# Tuning a nanobody against an ArsR family transcriptional regulator

The starting design was a 124-residue nanobody (VHH), modelled against a helical patch of an ArsR family transcriptional regulator.

Target sequence: MSSGRTQYESDSDTVLSALGNKYSAEILCAAGTPKSAQALSEDIEIPIATCYRRIEELVDAGLLTCEGRELSEKGRRTNIYRRTVDELEVDFSEAEPEFSRKRRTEAKNQLQDQLEE

Starting nanobody: EVQLVESGGGLVQPGGSLRLSCAASGFTFGSYFAGWFRQAPGQEREFVALITPRGSYTDYSDSAKGRFTISRDNAKNTVYLQMNSLKPEDTGVYFCAATSDDGDFRSASIYEYWGQGTQVTVSS

Predicted complex (target, then binder):
Amino acid sequence: MSSGRTQYESDSDTVLSALGNKYSAEILCAAGTPKSAQALSEDIEIPIATCYRRIEELVDAGLLTCEGRELSEKGRRTNIYRRTVDELEVDFSEAEPEFSRKRRTEAKNQLQDQLEE
Amino acid sequence: EVQLVESGGGLVQPGGSLRLSCAASGFTFGSYFAGWFRQAPGQEREFVALITPRGSYTDYSDSAKGRFTISRDNAKNTVYLQMNSLKPEDTGVYFCAATSDDGDFRSASIYEYWGQGTQVTVSS
């Protein structure tokens, strides 16, 4: 009945396509706290250009969000990204698959950021 | 039916600027990496710049860095190269390229589609 669940606004085909791409799941796993594309590229050991392609796809699908900017080692500000969900549920009982998720709250994000320093 | 058409080349004095355009048709341009390459007579095509499908990452050759800016407008299916502080060694034919593959995007071999090129000549 009631839950913290929010119905997805993104097209289910877009979500399926983004999740099916190489490295997408690893990026989502690594982005529980805000991370730059450079940090994600290093964590997953993939080329930076490929990492940005995956990030762009995940942002388009609503699975990743740009949370702001941080100072890079070269003194420039760079975008940081966080996953928007910890869990996805897919329902195959209808004519098309339906995704649902519990969006991360601002309070949960702030708590996670404090624990991870 | 896939086409990339470059424009904006020409003759310019050292220190001058040019803006190249590359109009794409026949495919979903916003899903493609785009790049600019150049070729002087008797040379192989040389990487100049690349941009991700949505424009969130760009990279440049050492010779282009700080002087050239790649950008894109996916609503117009167009990628641009703004070239400032031009030097005689920038003279050559500039090619637009696009790919949906992953790989070494600084290498010409990853790119599936190529334009016919536009001439840039930097001379006094």

All structures and effects described here came from computation, not from experiment. Residues are numbered sequentially along each chain rather than by an antibody scheme.

The nanobody's CDR2 loop lay on the acidic end of the patch. There, Thr52, Arg54 and Ser56 hydrogen-bonded to target Glu56, and binder Arg54 formed a salt bridge with target Asp60. Binder Tyr57 rested against target Ile48, Ala49 and Tyr52.

CDR3 faced a basic region. Its Asp102 paired with target Arg53 and Arg54, while its Ser100 and Asp101 made backbone hydrogen bonds with target Arg53. Binder Phe105 touched target Ala49, and Phe33 of CDR1 covered target Ala49 and Arg53. Each step was compared with the baseline, meaning the best design up to that point.

## Step 1: F33E+D101E

Binder Phe33, which lay against target Ala49 and Arg53, and binder Asp101, which had a backbone hydrogen bond with that arginine, both became glutamate. In silico, the variant's predicted affinity declined relative to the baseline. No reliable pose emerged. Burying a charge where a ring had been may have been costly, even beside an arginine.

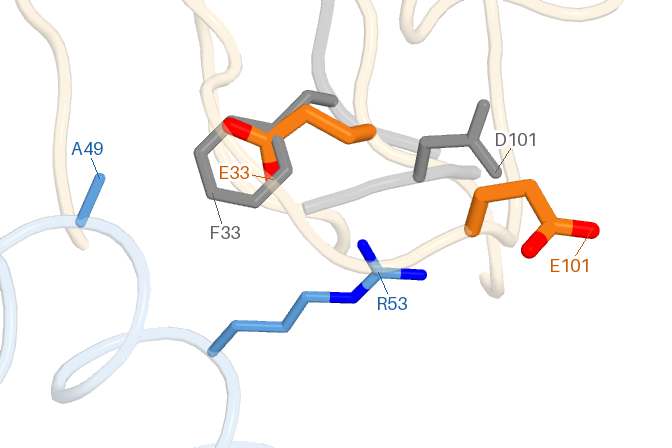
F33E+D101E beside target Ala49 and Arg53, with old side chains in gray, new ones in orange and target residues in blue. Only one of the repeated predictions is pictured each time, with dashes for its possible hydrogen bonds; the text follows the consensus of the predictions, so the two can differ.

## Step 2: D102Y

Binder Asp102 had formed salt bridges with target Arg53 and Arg54. Grafting D102Y onto the baseline greatly loosened its predicted grip, and the complex could not be modelled with confidence. Because this substitution stood alone, the loss belonged to position 102. A bulky, neutral ring was probably a poor replacement for a carboxylate serving two arginines.

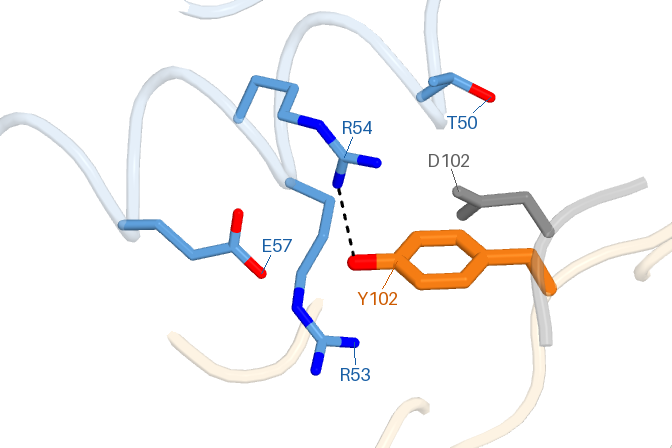
D102Y with target Thr50, Arg53, Arg54 and Glu57.

## Step 3: R54S+S56G+E112D

Binder Arg54 had engaged target Glu56 and Asp60, binder Ser56 had touched target Tyr52 and Glu56, and binder Glu112 had no lasting contact. Shortening all three severely impaired predicted binding and left the pose uncertain. Stripping side-chain contacts from CDR2 was the likelier cause, and glycine may also have made the loop too flexible.

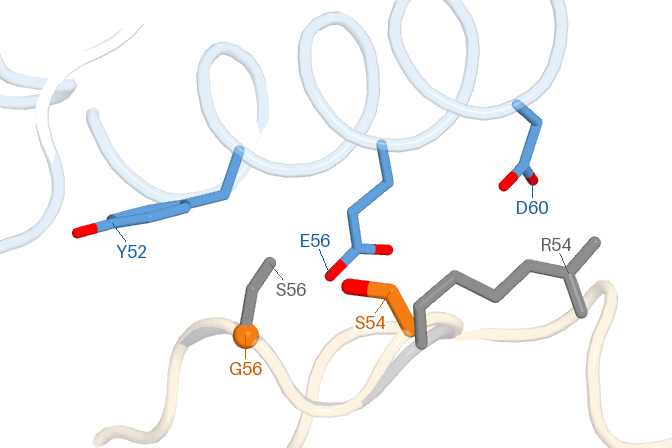
S56G and R54S laid onto the baseline pose, near target Tyr52, Glu56 and Asp60.

## Step 4: F33Q+T52I+Y57A

Between them, binder Phe33 and Tyr57 had covered target Ile48, Ala49, Tyr52 and Arg53, while binder Thr52 hydrogen-bonded to target Glu56. Relative to the baseline, the substitutions were predicted to strongly disfavor complex formation. No dependable structure resulted. Losing two rings and a hydrogen-bonding side chain together probably removed too much of the interface.

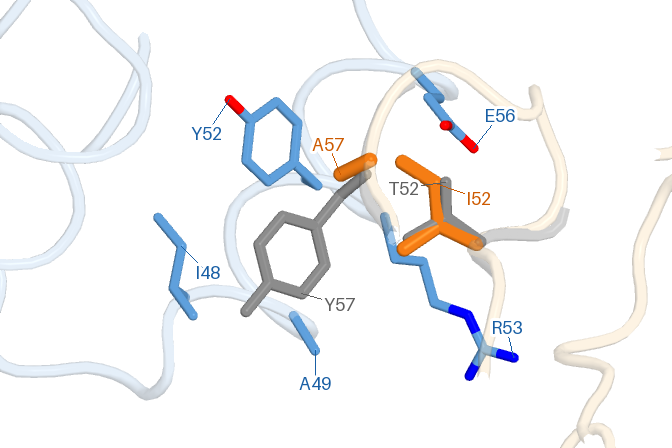
Y57A and T52I superimposed on the baseline pose, with target Ile48, Ala49, Tyr52, Arg53 and Glu56.

## Step 5: F33L+S100K

Binder Phe33 had contacted target Ala49 and Arg53, and binder Ser100 had a backbone hydrogen bond with the latter. The variant's computed affinity was on par with the baseline, so the starting design was retained.

Leu33 touched only target Arg53, and Lys100 kept the backbone bond. That arginine also gained a backbone bond with binder Thr99 and contact with binder Phe105, which perhaps offset the smaller side chain at position 33.

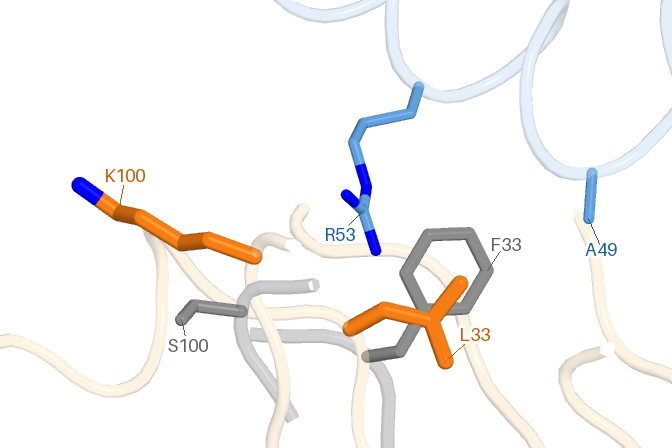
F33L+S100K next to target Ala49 and Arg53.

## Step 6: R54M+S56F

Binder Arg54 had leaned on target Glu56 and paired with Asp60, while binder Ser56 touched target Tyr52 and hydrogen-bonded to Glu56. Grafting R54M+S56F onto the baseline improved its predicted grip, and this variant became the baseline.

Met54 lay along target Glu56 and Asp60, and Phe56 spread over target Tyr52, Ile55, Glu56 and Val59. Both kept their backbone bonds with target Glu56. Broader nonpolar contact apparently outweighed the lost salt bridge and side-chain hydrogen bond, although neither substitution was tested alone.

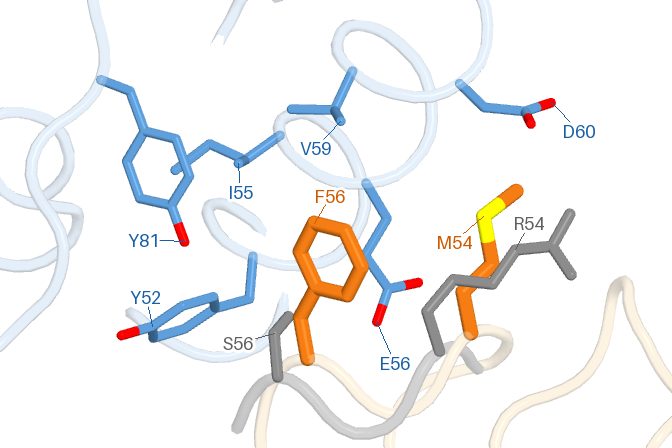
R54M+S56F among target Tyr52, Ile55, Glu56, Val59, Asp60 and Tyr81.

## Step 7: F33W+S100Y

Larger aromatic residues replaced binder Phe33, on target Ala49 and Arg53, and binder Ser100, backbone-bonded to that arginine. The pair did not appreciably move predicted binding and was not kept.

Both new residues preserved the old contacts. Binder Pro53 now reached target Arg53, but binder Asp101 lost its bond to it and binder Phe56 lost contact with target Tyr52. The extra bulk seemed to redistribute contacts without net benefit.

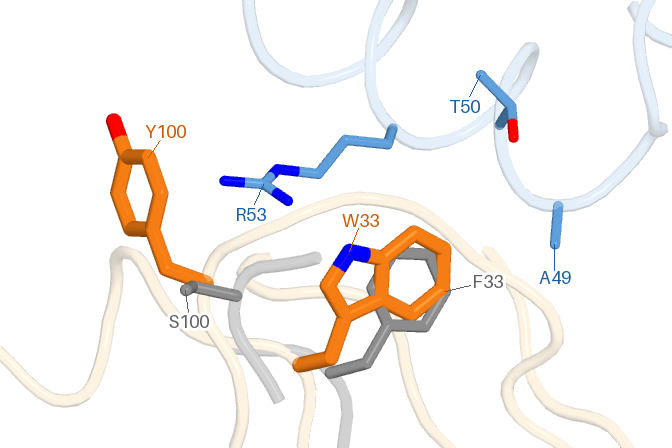
F33W+S100Y with target Ala49, Thr50 and Arg53.

## Step 8: M54D+F56S+F105L

Binder Met54 had touched target Glu56 and Asp60, binder Phe56 the target surface from Tyr52 to Val59, and binder Phe105 target Ala49. In the model, replacing them strongly disfavored complex formation relative to the baseline, and no trustworthy pose was found. Serine at position 56 had been workable at the start, so suspicion also fell on Asp54, a negative charge beside two target carboxylates, and on the lost ring at 105.

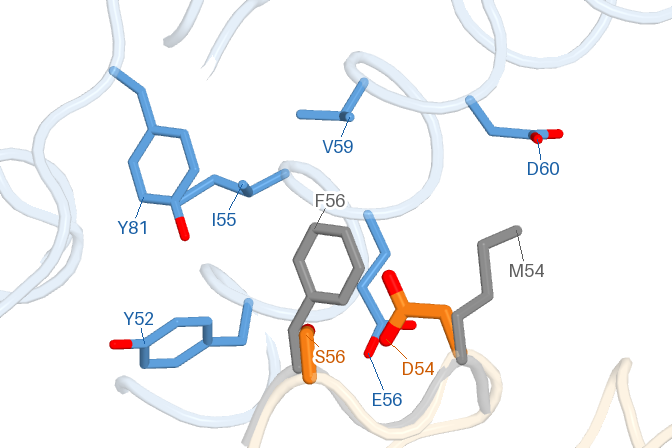
F56S and M54D laid onto the baseline pose, near target Tyr52, Ile55, Glu56, Val59 and Asp60.

## Step 9: M54R+F56G+S100N

This step changed binder Met54 and Phe56, both seated around target Glu56, and binder Ser100, backbone-bonded to target Arg53. In silico, predicted affinity fell far below the baseline's. The nanobody could not be placed reliably. Since arginine at binder position 54 had served in the starting design, glycine at 56, shared with step 3, was the more plausible culprit.

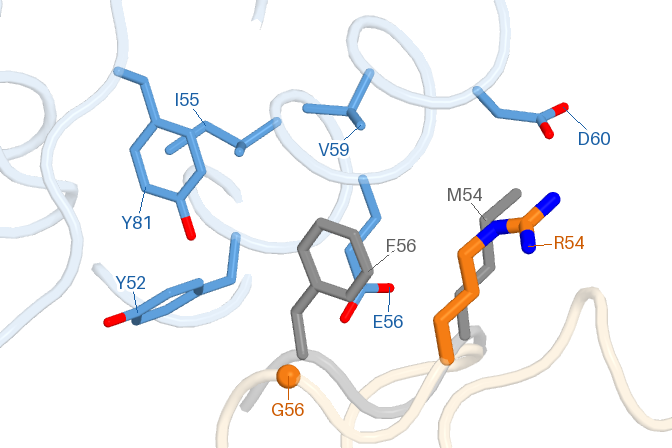
F56G and M54R with target Tyr52, Ile55, Glu56, Val59 and Asp60.

## Step 10: S100Q+D102S

Binder Ser100 had a backbone bond with target Arg53, and binder Asp102 bridged target Arg53 and Arg54. Grafting these substitutions onto the baseline loosened its modelled grip.

Gln100 kept the backbone bond, but Ser102 traded the salt bridges for a hydrogen bond to target Thr50, and binder Asp101 lost its bond with target Arg53. Together with step 2, this suggested that position 102 needed charge and not merely polarity.

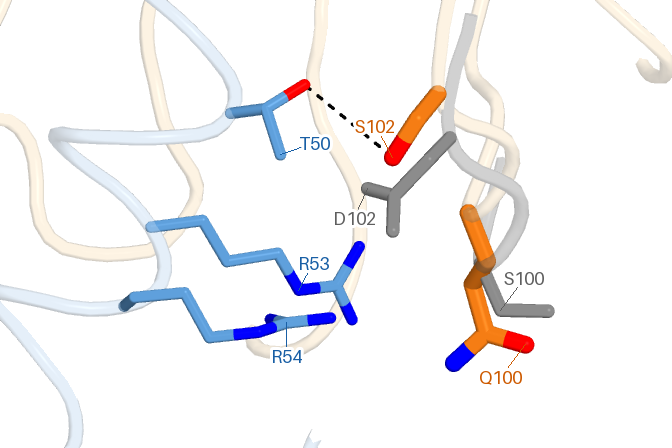
S100Q+D102S beside target Thr50, Arg53 and Arg54.

## Step 11: T52E+S100M

Binder Thr52 had hydrogen-bonded to target Glu56, and binder Ser100 had a backbone bond with target Arg53. The combination sharply impaired predicted binding and gave no credible pose. Position 100 had already accommodated large residues, so repulsion between the new Glu52 and target Glu56 was the likelier explanation.

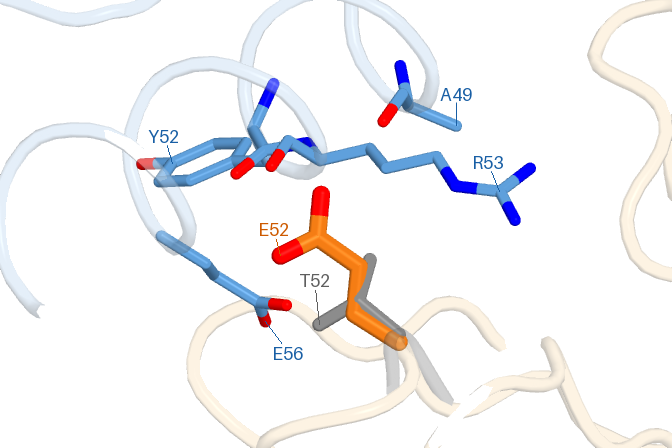
T52E superimposed on the baseline pose, with target Ala49, Tyr52, Arg53 and Glu56.

## Step 12: F56L+F105Y

Binder Phe56 had covered target Tyr52, Ile55, Glu56 and Val59, and binder Phe105 had touched target Ala49. Relative to the baseline, F56L+F105Y was predicted to disfavor complex formation.

Leu56 kept its backbone bond but no longer reached target Ile55 or Val59. Tyr105 stayed on target Ala49 and added a hydrogen bond to target Arg53, apparently too little to repay the lost nonpolar contact.

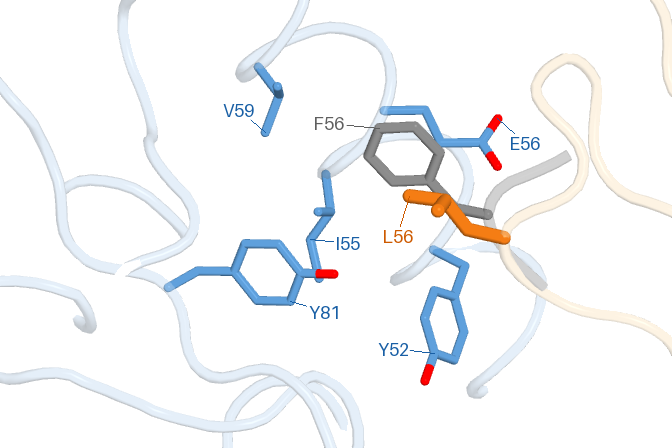
F56L among target Tyr52, Ile55, Glu56, Val59 and Tyr81.

## Step 13: D101Q

Binder Asp101 had met target Arg53 through a backbone hydrogen bond. The D101Q variant's computed affinity improved over the baseline, and the substitution was carried forward. Gln101 made the same bond, so the contacts did not explain the gain. Unlike its neighbor, this position evidently needed no negative charge.

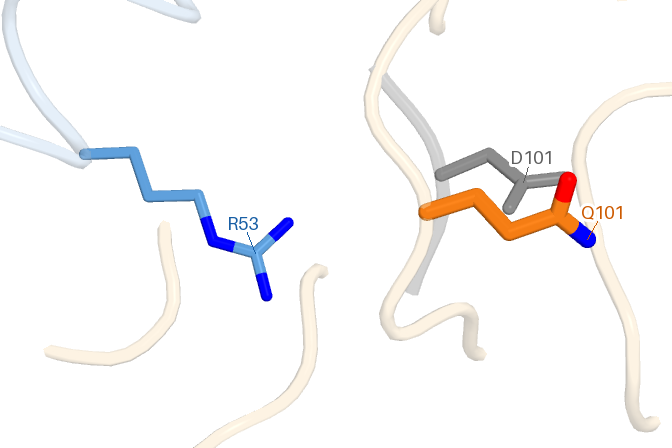
D101Q next to target Arg53.

## Step 14: G55H+F56R+F105Y

Binder Gly55 had a backbone bond with target Glu56, binder Phe56 covered the target surface from Tyr52 to Val59, and binder Phe105 touched target Ala49. Grafting the three substitutions onto the baseline greatly weakened its predicted grip, leaving no convincing pose. Histidine may have strained a turn suited to glycine, and arginine probably matched target Ile55 and Val59 poorly.

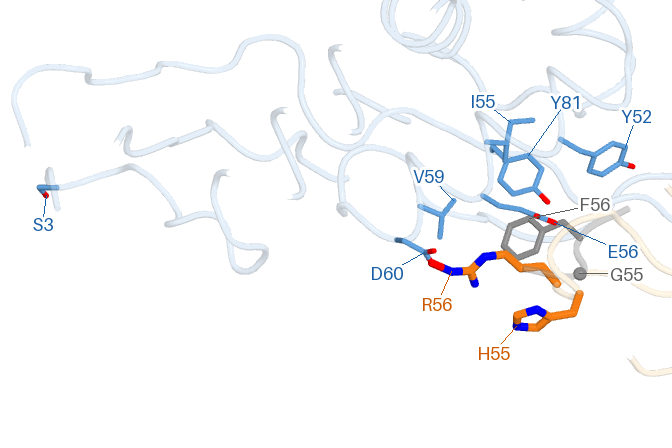
F56R and G55H near target Tyr52, Ile55, Glu56, Val59 and Asp60.

## Step 15: T52P+F56I+S100W

Binder Thr52 had hydrogen-bonded to target Glu56, binder Phe56 lay across that residue and its nonpolar neighbors, and binder Ser100 was backbone-bonded to target Arg53. This set badly impaired predicted binding, and its pose remained unresolved. Proline lacked threonine's hydroxyl and may have distorted CDR2, while isoleucine probably fell short of phenylalanine's reach.

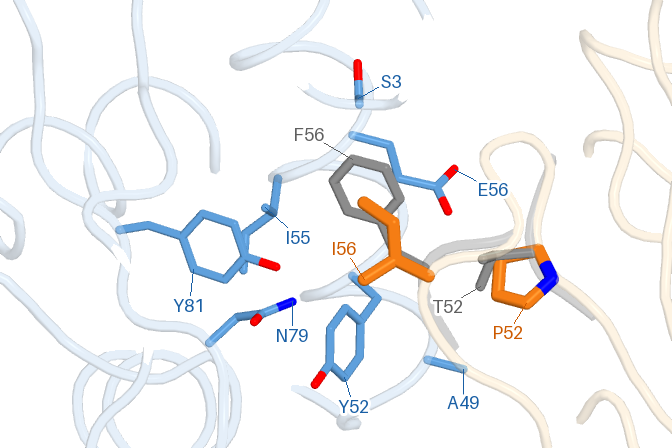
F56I and T52P laid onto the baseline pose, with target Ala49, Tyr52, Ile55, Glu56 and Tyr81.

## Step 16: F33L+S100N+F105Y

Binder Phe33 and Phe105 had both touched target Ala49, and binder Phe33 and Ser100 had engaged target Arg53. Relative to the baseline, the substitutions were predicted to favor complex formation, and all three were kept.

Tyr105 retained target Ala49 while both pressing against and hydrogen-bonding to target Arg53. Leu33 touched only that arginine, Asn100 merely grazed it, and binder Ser31 lost a backbone bond to it. Leucine may have made room for the ring at 105 to meet the arginine, as step 5 also suggested, but the credit belonged to the combination.

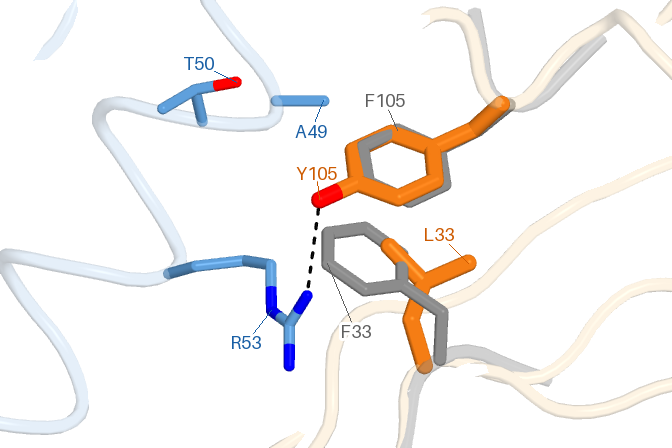
F105Y and F33L with target Ala49, Thr50 and Arg53.

## Step 17: A34M

Binder Ala34, in CDR1, had no persistent contact with the target. In silico, the A34M variant's predicted affinity was on par with the baseline, which stayed in place. Met34 made no lasting contact either, which probably explained the lack of effect.

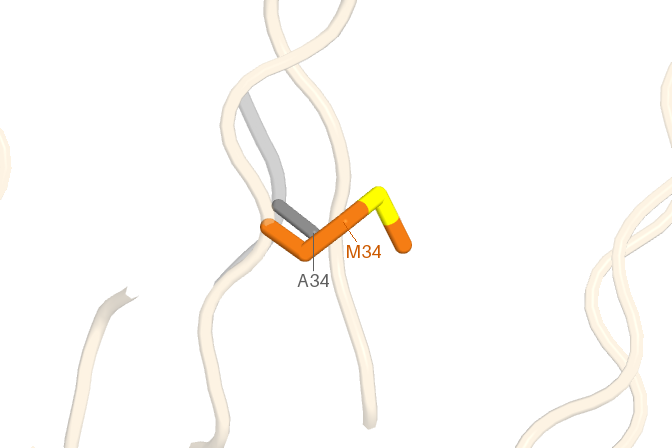
A34M, with no target residue close enough to be drawn.

## What this target wanted from a binder

The best design came from step 16 and carried F33L+R54M+S56F+S100N+D101Q+F105Y. Its predicted binding was far better than the starting design's, and its interface was modelled with confidence.

Final nanobody: EVQLVESGGGLVQPGGSLRLSCAASGFTFGSYLAGWFRQAPGQEREFVALITPMGFYTDYSDSAKGRFTISRDNAKNTVYLQMNSLKPEDTGVYFCAATNQDGDYRSASIYEYWGQGTQVTVSS

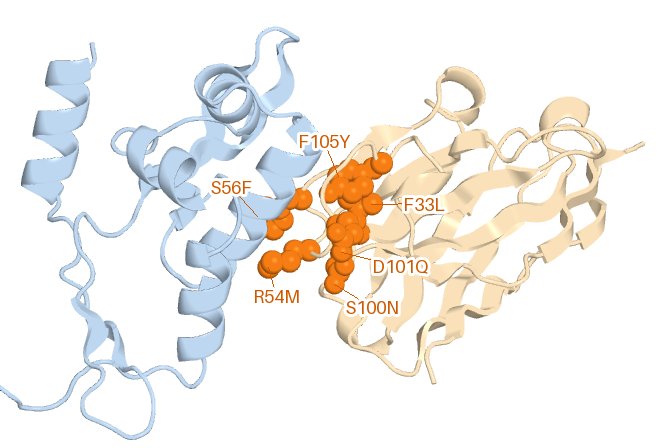
The final complex, with the target in pale blue, the binder in pale orange and side chains that differ from the start as orange spheres.

In CDR2, the predictions favored hydrogen bonds to target Glu56 surrounded by nonpolar contact. Binder Thr52 and backbone bonds at positions 54 to 56 supplied the polar part. Binder Phe56, introduced with Met54, reached target Ile55 and Val59, while binder Tyr57 covered target Ile48, Ala49 and Tyr52.

Around target Arg53, they favored a carboxylate at binder position 102, which also paired with target Arg54, and a neutral glutamine at 101. A hydrophobic residue suited binder position 33, with leucine doing best alongside Asn100 and Tyr105. Position 100 accepted varied side chains.

The predictions argued most clearly against replacing binder Asp102. On the weaker evidence of combined substitutions, they also discouraged acidic residues at binder positions 52 and 54, polar residues at 33, and giving up Thr52, Gly55 or the rings at 56 and 57.